Picture an arginine on a helix, its long side chain ending in a flat, positively charged group, with three more arginines along the same helix and greasy residues close by. That is the landmark for this talk. The target is an anti-sigma factor antagonist, from a family of bacterial proteins that help free sigma factors by engaging the partners that hold them back. The binder is a nanobody, a single antibody domain that usually grips its target with three loops, CDR1, CDR2 and CDR3. Everything said here about structures and about outcomes comes from computer prediction; nothing has been measured.

The target, which may be one domain of a longer protein, reads: MDEWRLNKETVRMELNVERDGGTVVVGAGERIDGTNAREFQSALEDAIEETDRAVILDLADLTYISSAGLRAILMTARSLRRQDAALAVCSLTDSVREVFEISGFNQIIPVHSSRDDAVNALNG

The starting nanobody reads: EVQLVESGGGLVQPGGSLRLSCTTSTSLLDIDLLGWYRQAPGKQRELVASITYRGSTNYADSMKGRFTISRDNARNTVFLEMNNLTTEDTAVYYCNALLYEDVDVPVNYWGQGTQVTVSS

Predicted starting complex, target first:
Amino acid sequence: MDEWRLNKETVRMELNVERDGGTVVVGAGERIDGTNAREFQSALEDAIEETDRAVILDLADLTYISSAGLRAILMTARSLRRQDAALAVCSLTDSVREVFEISGFNQIIPVHSSRDDAVNALNG
Amino acid sequence: EVQLVESGGGLVQPGGSLRLSCTTSTSLLDIDLLGWYRQAPGKQRELVASITYRGSTNYADSMKGRFTISRDNARNTVFLEMNNLTTEDTAVYYCNALLYEDVDVPVNYWGQGTQVTVSS
């Protein structure tokens, strides 16, 4: 059996999705890199409905994110602008926070210390 | 590629006011961060104000309370309202658009600048 074909056919990213009205909170796993970033973006986009106005990406479990993963977040944020909605991230681990800060990504995507803070900021 | 055109500069007396405008060749919603910078003779270019697509603003400390950045998405225009001007505000003012072409590739686009001169 070819390991490449098996991995491609069996890999499916599951995101934790919690919705309350026009707010959706999406949780991601431990690692987003070049091998799964496209699936992450697809799963994130599938979790978002046209009536959602606030999308919170809870990254408490995320310990590694590549440039491809950050691009997925950026593209999602840009898409949400067109439906008059916003994306924020919360609960960054120290390693991922450093990546956001070095790239300047935190200047364009709101970062909050907790889920509650993110919810209050987007709905306030 | 984003093209930016500033207007509204000119000569004004101390204590006066000016409103700068910047029109963009693309929708403001396609730009990650909009801003105004200035460069006085012999000095480095410095941030004056920036504004996100949701309208959240950031100002350099020396401009707080005197300068207001705003945006009109329908007209692809960003503004800088300048009040209570002093001779220290004399500079070329530049409109800026920041776009991430990739997360590792922040690209700044600049206008040609508009001269503001505060002189009695």

Residues are counted straight along each chain, not by an antibody numbering scheme. The landmark is the target's R81, and its companions are R71, R78 and R82. Near them lie the target's F105 and I108, both hydrophobic, and the small A86. For the starting design, the model cannot settle on how the nanobody sits, so at first we have no dependable contacts to reason from. Each variant is compared with the working design, meaning the best one so far.

The first variant carries two mutations, Y53W in CDR2 and E101Q in CDR3. Predicted binding is essentially unchanged. One mutation swaps one aromatic ring for a larger one, and the other removes a negative charge, but neither the old residues nor the new ones have a trustworthy placement. The contacts therefore can't tell us why nothing moves. The working design stays as it is.

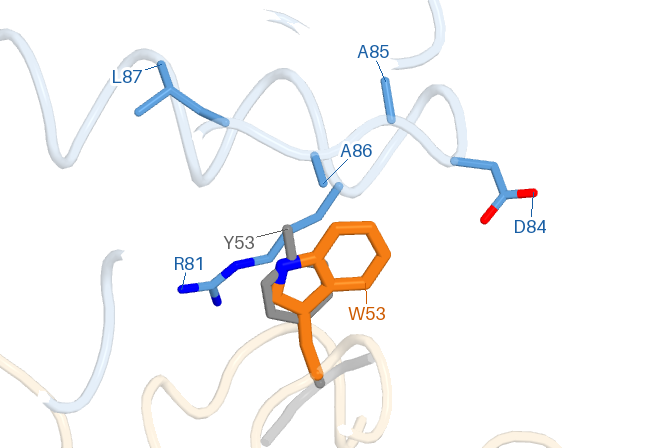
Y53W in close-up, with the old side chain in gray, the new one in orange and target residues in blue, including R81, D84, A85 and A86. Only one of the repeated predictions is pictured each time, with dashes for its possible hydrogen bonds; the text goes by what most predictions agree on, which may be fewer bonds.

Next comes S56T, a single mutation in CDR2. The calculation sees no real difference. Threonine keeps serine's hydroxyl and adds a methyl group, a small change in size. Again there is no reliable pose to interpret, before or after, and the working design is kept.

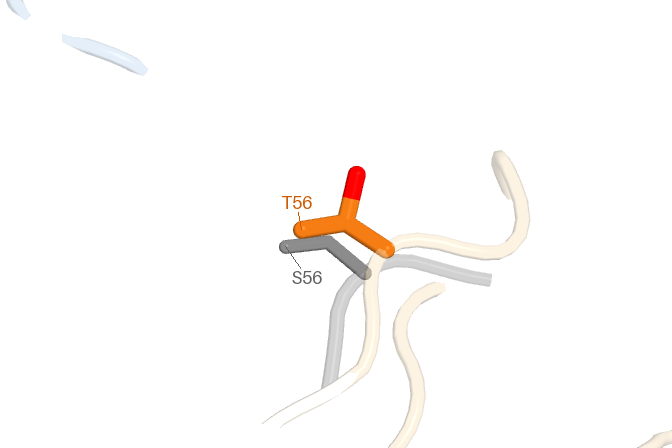
S56T in close-up, with no target residue near enough to be drawn.

Now three mutations arrive together, one in each loop: L29W in CDR1, Y53L in CDR2 and Y100F in CDR3. This variant is predicted to bind more weakly. L29W brings in a bulky ring, Y53L gives one up, and Y100F removes only a hydroxyl. With no dependable placement for any of them, we can't say which one does the harm. We go on from the unmodified working design.

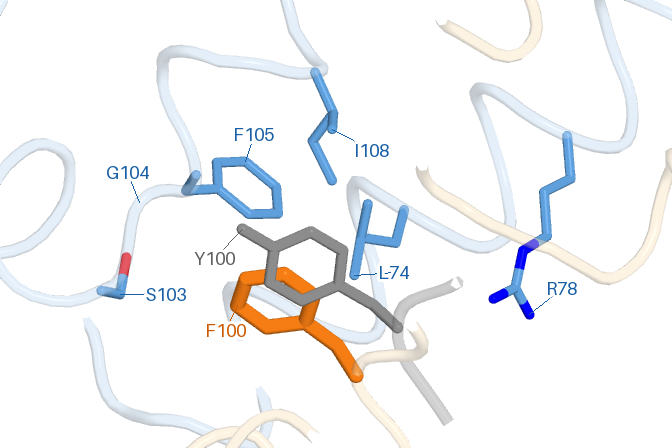
Y100F in close-up, with target residues including R78, S103, G104, F105 and I108.

Another trio follows: Y53H in CDR2, with L99I and E101L in CDR3. The predicted effect is strongly positive, and the model now commits to a pose. In it, the binder's H53 lies against the target's R81 and A86, and its side chain hydrogen-bonds to the backbone of A85. I99 only grazes R78, and L101 has no lasting contact with the target. Histidine is both flat and polar, which plausibly suits this spot, but the three mutations came together, so H53 can't claim the credit alone. This variant becomes the working design.

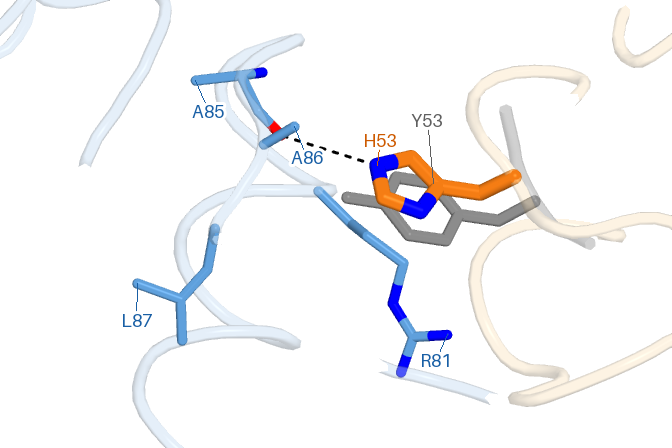
Y53H in close-up, with target residues including R81, A85 and A86.

With a pose in hand, we can ask about charge. The next variant combines D32S in CDR1 with D102N in CDR3, and it is strongly disfavored by the calculation. In the working design, the binder's D32 forms salt bridges with the target's R78 and R81 and also touches I108, while D102 pairs with R71. Serine and asparagine are polar but uncharged, so the likely reason is the loss of those charge pairs. The confident placement goes too. Which aspartate matters more is left open, and both stay in the working design.

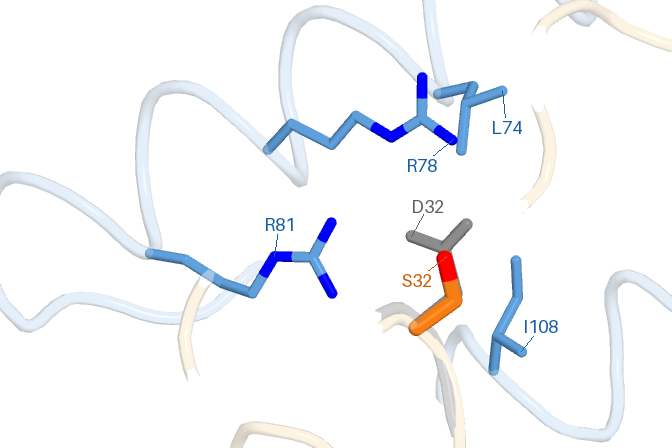
D32S in close-up, laid onto the earlier design's pose, with target residues including R78, R81 and I108.

V103L, in CDR3, adds a single carbon to a hydrophobic side chain. Predicted binding is sharply reduced. V103 had rested against the target's S67, L70, R71 and F105, and with leucine the model no longer finds a dependable pose. Since both residues are greasy, size is the more plausible culprit: the space may be too snug for the longer side chain. Valine remains.

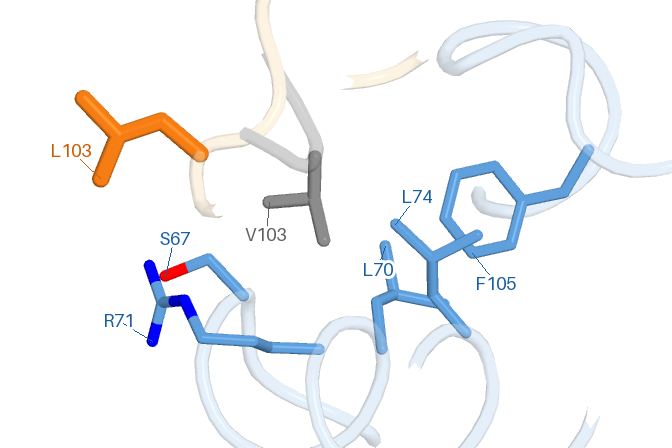
V103L in close-up, laid onto the earlier design's pose, with target residues including S67, L70, R71 and F105.

Two neighbors in CDR2 change next, G55P and S56T. This variant is predicted to bind more tightly, and it is carried forward. Yet neither position holds a lasting contact with the target, before or after. Proline is more rigid than glycine, so a steadier loop is one possibility, but the contacts don't show it. S56T alone made no difference earlier, though that was in the starting design, which had no reliable pose, so the gain belongs to the pair.

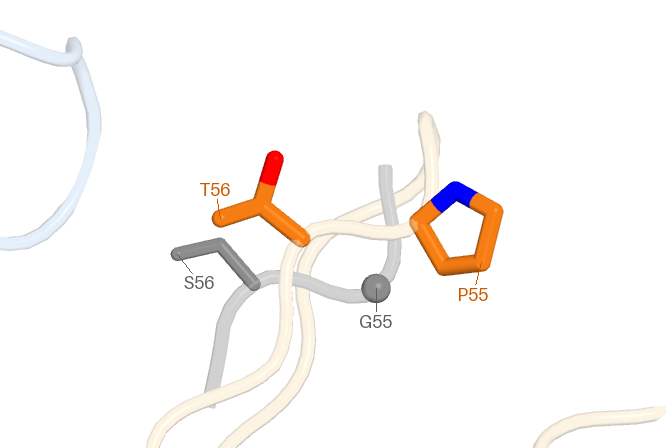
G55P and S56T in close-up, with no target residue near enough to be drawn.

L33T, in CDR1, trades a greasy side chain for a smaller, partly polar one. The predicted effect is strongly negative. L33 had made only light contact with the target's Q107 and I108, and with threonine the confident pose disappears. Losing hydrophobic surface is a reasonable guess at the cause, although such slight contacts don't fully account for so large a drop. The working design keeps L33.

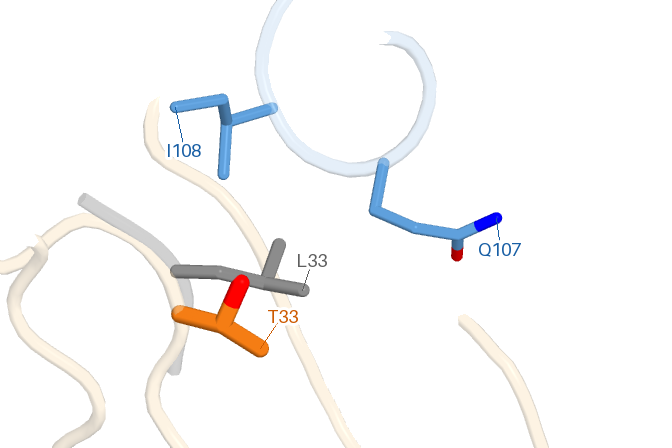
L33T in close-up, with the target's Q107 and I108.

In CDR3, the mutation Y100L replaces an aromatic ring and its hydroxyl with a plain hydrophobic side chain. The calculation disfavors it by a wide margin. The binder's Y100 had hydrogen-bonded through its side chain to the backbone of the target's S103 and G104, while leaning on F105 and I108. L100 still reaches I108 and gains L74, and the backbone hydrogen bond to R78 survives. What goes is the side chain's hydrogen bonding and the contact with F105. Leucine has no polar group to replace that bonding, which probably contributes. Y100 stays.

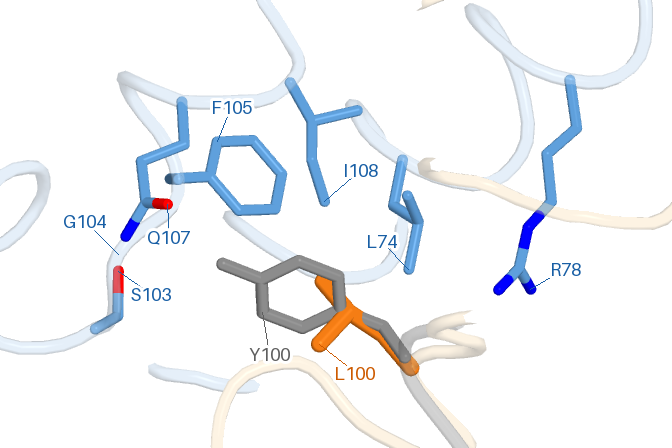
Y100L in close-up, with target residues including L74, R78, S103, G104, F105 and I108.

L29N, in CDR1, puts a polar side chain where a greasy one was. It is predicted to bind far more weakly. Oddly, position 29 looks the same on paper: both residues lie against the target's R81, and both offer it a backbone hydrogen bond. The visible loss is next door, where the binder's D30 gives up its salt bridge with R82. That missing charge pair may be part of the answer, but the contacts don't show why asparagine would cause it. We return to L29.

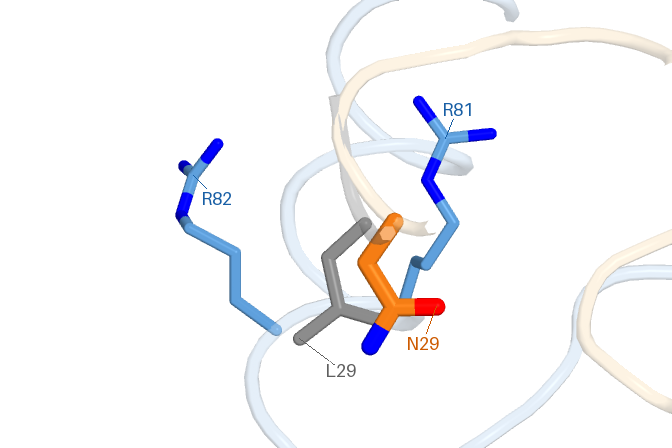
L29N in close-up, with the target's R81 and R82.

The next variant joins I31E in CDR1 with R54G in CDR2. Predicted binding falls steeply. One might have hoped that a new acid near R81, which I31 only brushes, would help. Meanwhile R54 had touched the target's A86 and L122, with its side chain hydrogen-bonded to the backbone of L122, and glycine has no side chain to do any of that. The loss of reach at 54 may contribute, but the two mutations aren't separated, and the model finds no reliable pose. Neither is kept.

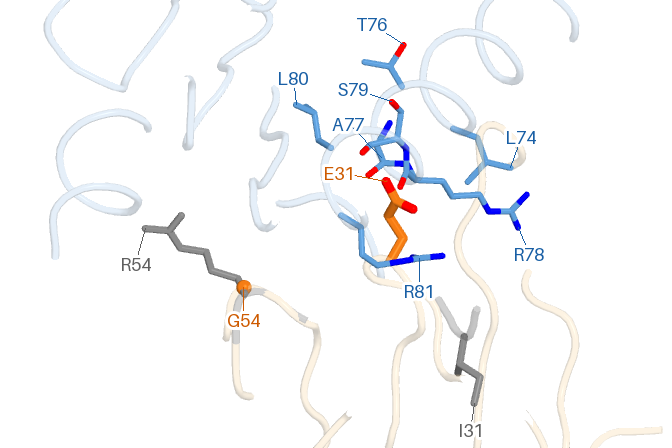
R54G and I31E in close-up, laid onto the earlier design's pose, with target residues including R78 and R81.

H53R, back in CDR2, swaps histidine for a longer side chain with a full positive charge. The calculation strongly disfavors it. H53's contacts with R81 and A86 and its hydrogen bond to the backbone of A85 are no longer seen in any dependable pose. The simplest inference is repulsion, since the new arginine would sit near the target's own R81. Histidine is retained.

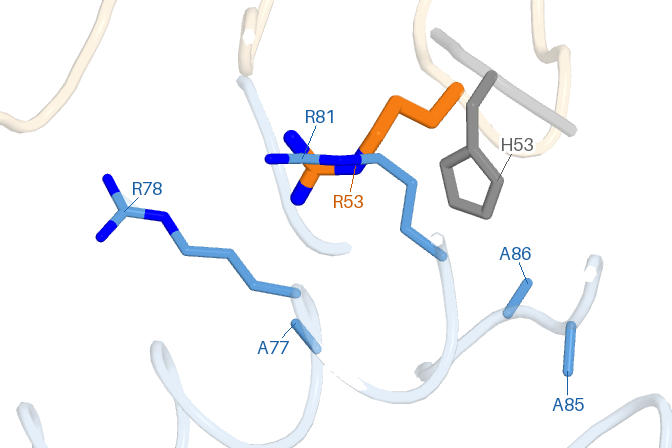
H53R in close-up, laid onto the earlier design's pose, with target residues including R78, R81, A85 and A86.

One position earlier, T52L exchanges a small, partly polar side chain for a larger hydrophobic one. Predicted binding is improved, and this variant becomes the working design. T52 had no lasting contact with the target, whereas L52 nestles against I108 and P110. Greasy surface meeting greasy surface is the likely reason, and here a single mutation carries the gain.

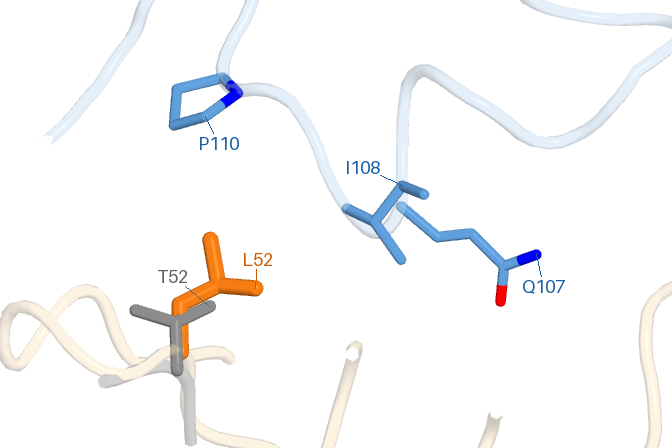
T52L in close-up, with the target's Q107, I108 and P110.

Then L52R and R54Y are tried together in CDR2. The pair is predicted to bind more weakly. R52 is hardly idle: its side chain hydrogen-bonds to the backbone of the target's N106 and Q107 and lies along I108, I109 and P110. In CDR1, I31 even gains a backbone hydrogen bond to R81. On the other side, Y54 loses the old arginine's contacts with R53, A86 and L122. That loss may outweigh the gains, but the pairing hides each mutation's share. The working design stands.

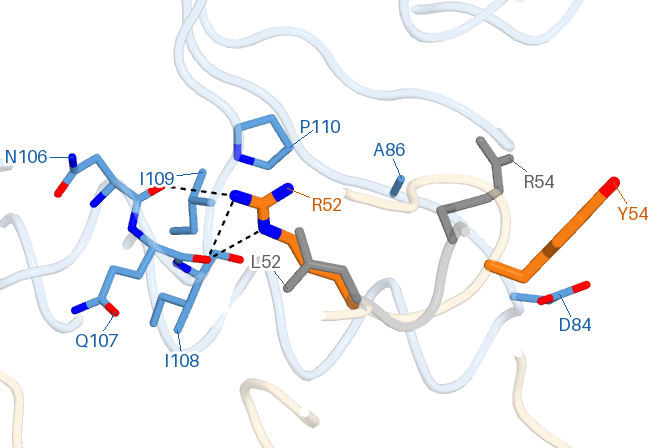
L52R and R54Y in close-up, with target residues including A86, N106, Q107, I108 and P110.

H53T and R54A trim two neighboring CDR2 side chains at once. Predicted binding is about the same. That is surprising, because H53 loses its contacts with R81, A86 and the backbone of A85, and R54 loses those with R53, A86 and L122. Neither replacement makes a lasting contact of its own. The contacts don't explain why this costs so little, and they warn us against treating every contact in a model as essential. The working design is left unchanged.

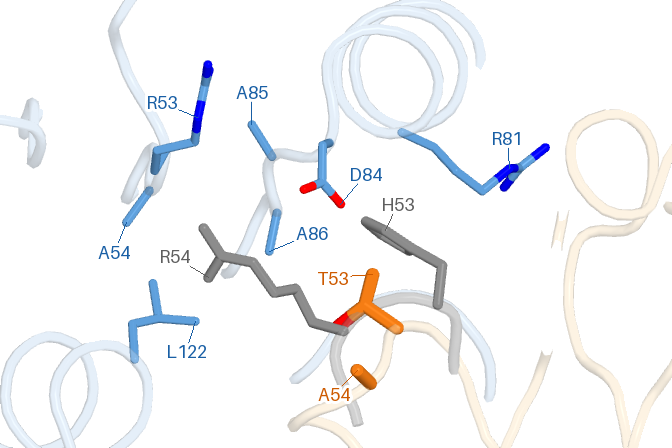
R54A and H53T in close-up, with target residues including R53, R81, A85, A86 and L122.

So the overall best is the variant that introduced T52L, which also carries Y53H, G55P, S56T, L99I and E101L. It is predicted to bind far more tightly than the starting nanobody, with a confident modelled interface.

The final nanobody reads: EVQLVESGGGLVQPGGSLRLSCTTSTSLLDIDLLGWYRQAPGKQRELVASILHRPTTNYADSMKGRFTISRDNARNTVFLEMNNLTTEDTAVYYCNALIYLDVDVPVNYWGQGTQVTVSS

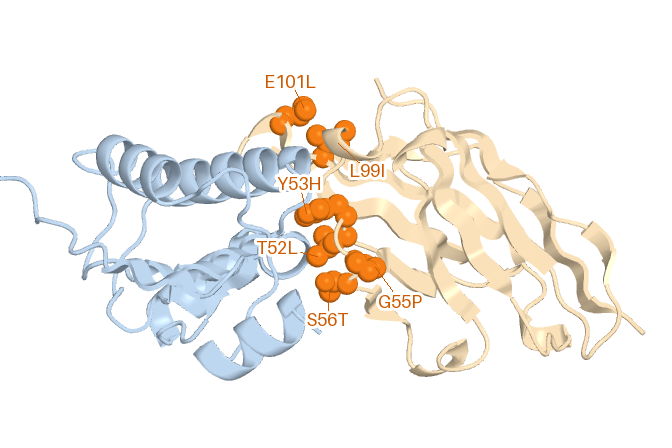
The whole final complex, with the target in pale blue, the binder in pale orange and the side chains that differ from the start as orange spheres.

What does this target want from a binder? First, the predictions favor negative charge facing its arginines. The binder's D32 reaches R78 and R81, D102 reaches R71, and D30 reaches R82. Neutralizing D32 and D102 together is costly, though we don't know how the cost divides, and D30 was never mutated itself. An acid isn't welcome just anywhere, either: I31E fared badly, albeit alongside R54G.

Second, they favor well-fitted hydrophobic side chains. Position 52 does better with leucine than threonine, against I108 and P110. Position 103 prefers valine to the slightly larger leucine. Positions 29 and 33 prefer leucine to the polar residues tried there, even where the contacts only partly say why.

Third, position 100 favors tyrosine, which offers both a ring and a hydroxyl; leucine is much worse, and phenylalanine appeared only in a losing trio.

At 53, histidine works and arginine is best avoided, so close to R81. Threonine there, paired with alanine at 54, costs nothing noticeable, so the contacts of H53 and R54 look useful but not clearly essential. Proline at 55 with threonine at 56 helps as a pair, for reasons the contacts don't reveal, and the shares of I99 and L101 remain unknown. In short, the predictions favor keeping the acids, fitting the greasy contacts closely, and keeping extra positive charge away from R81.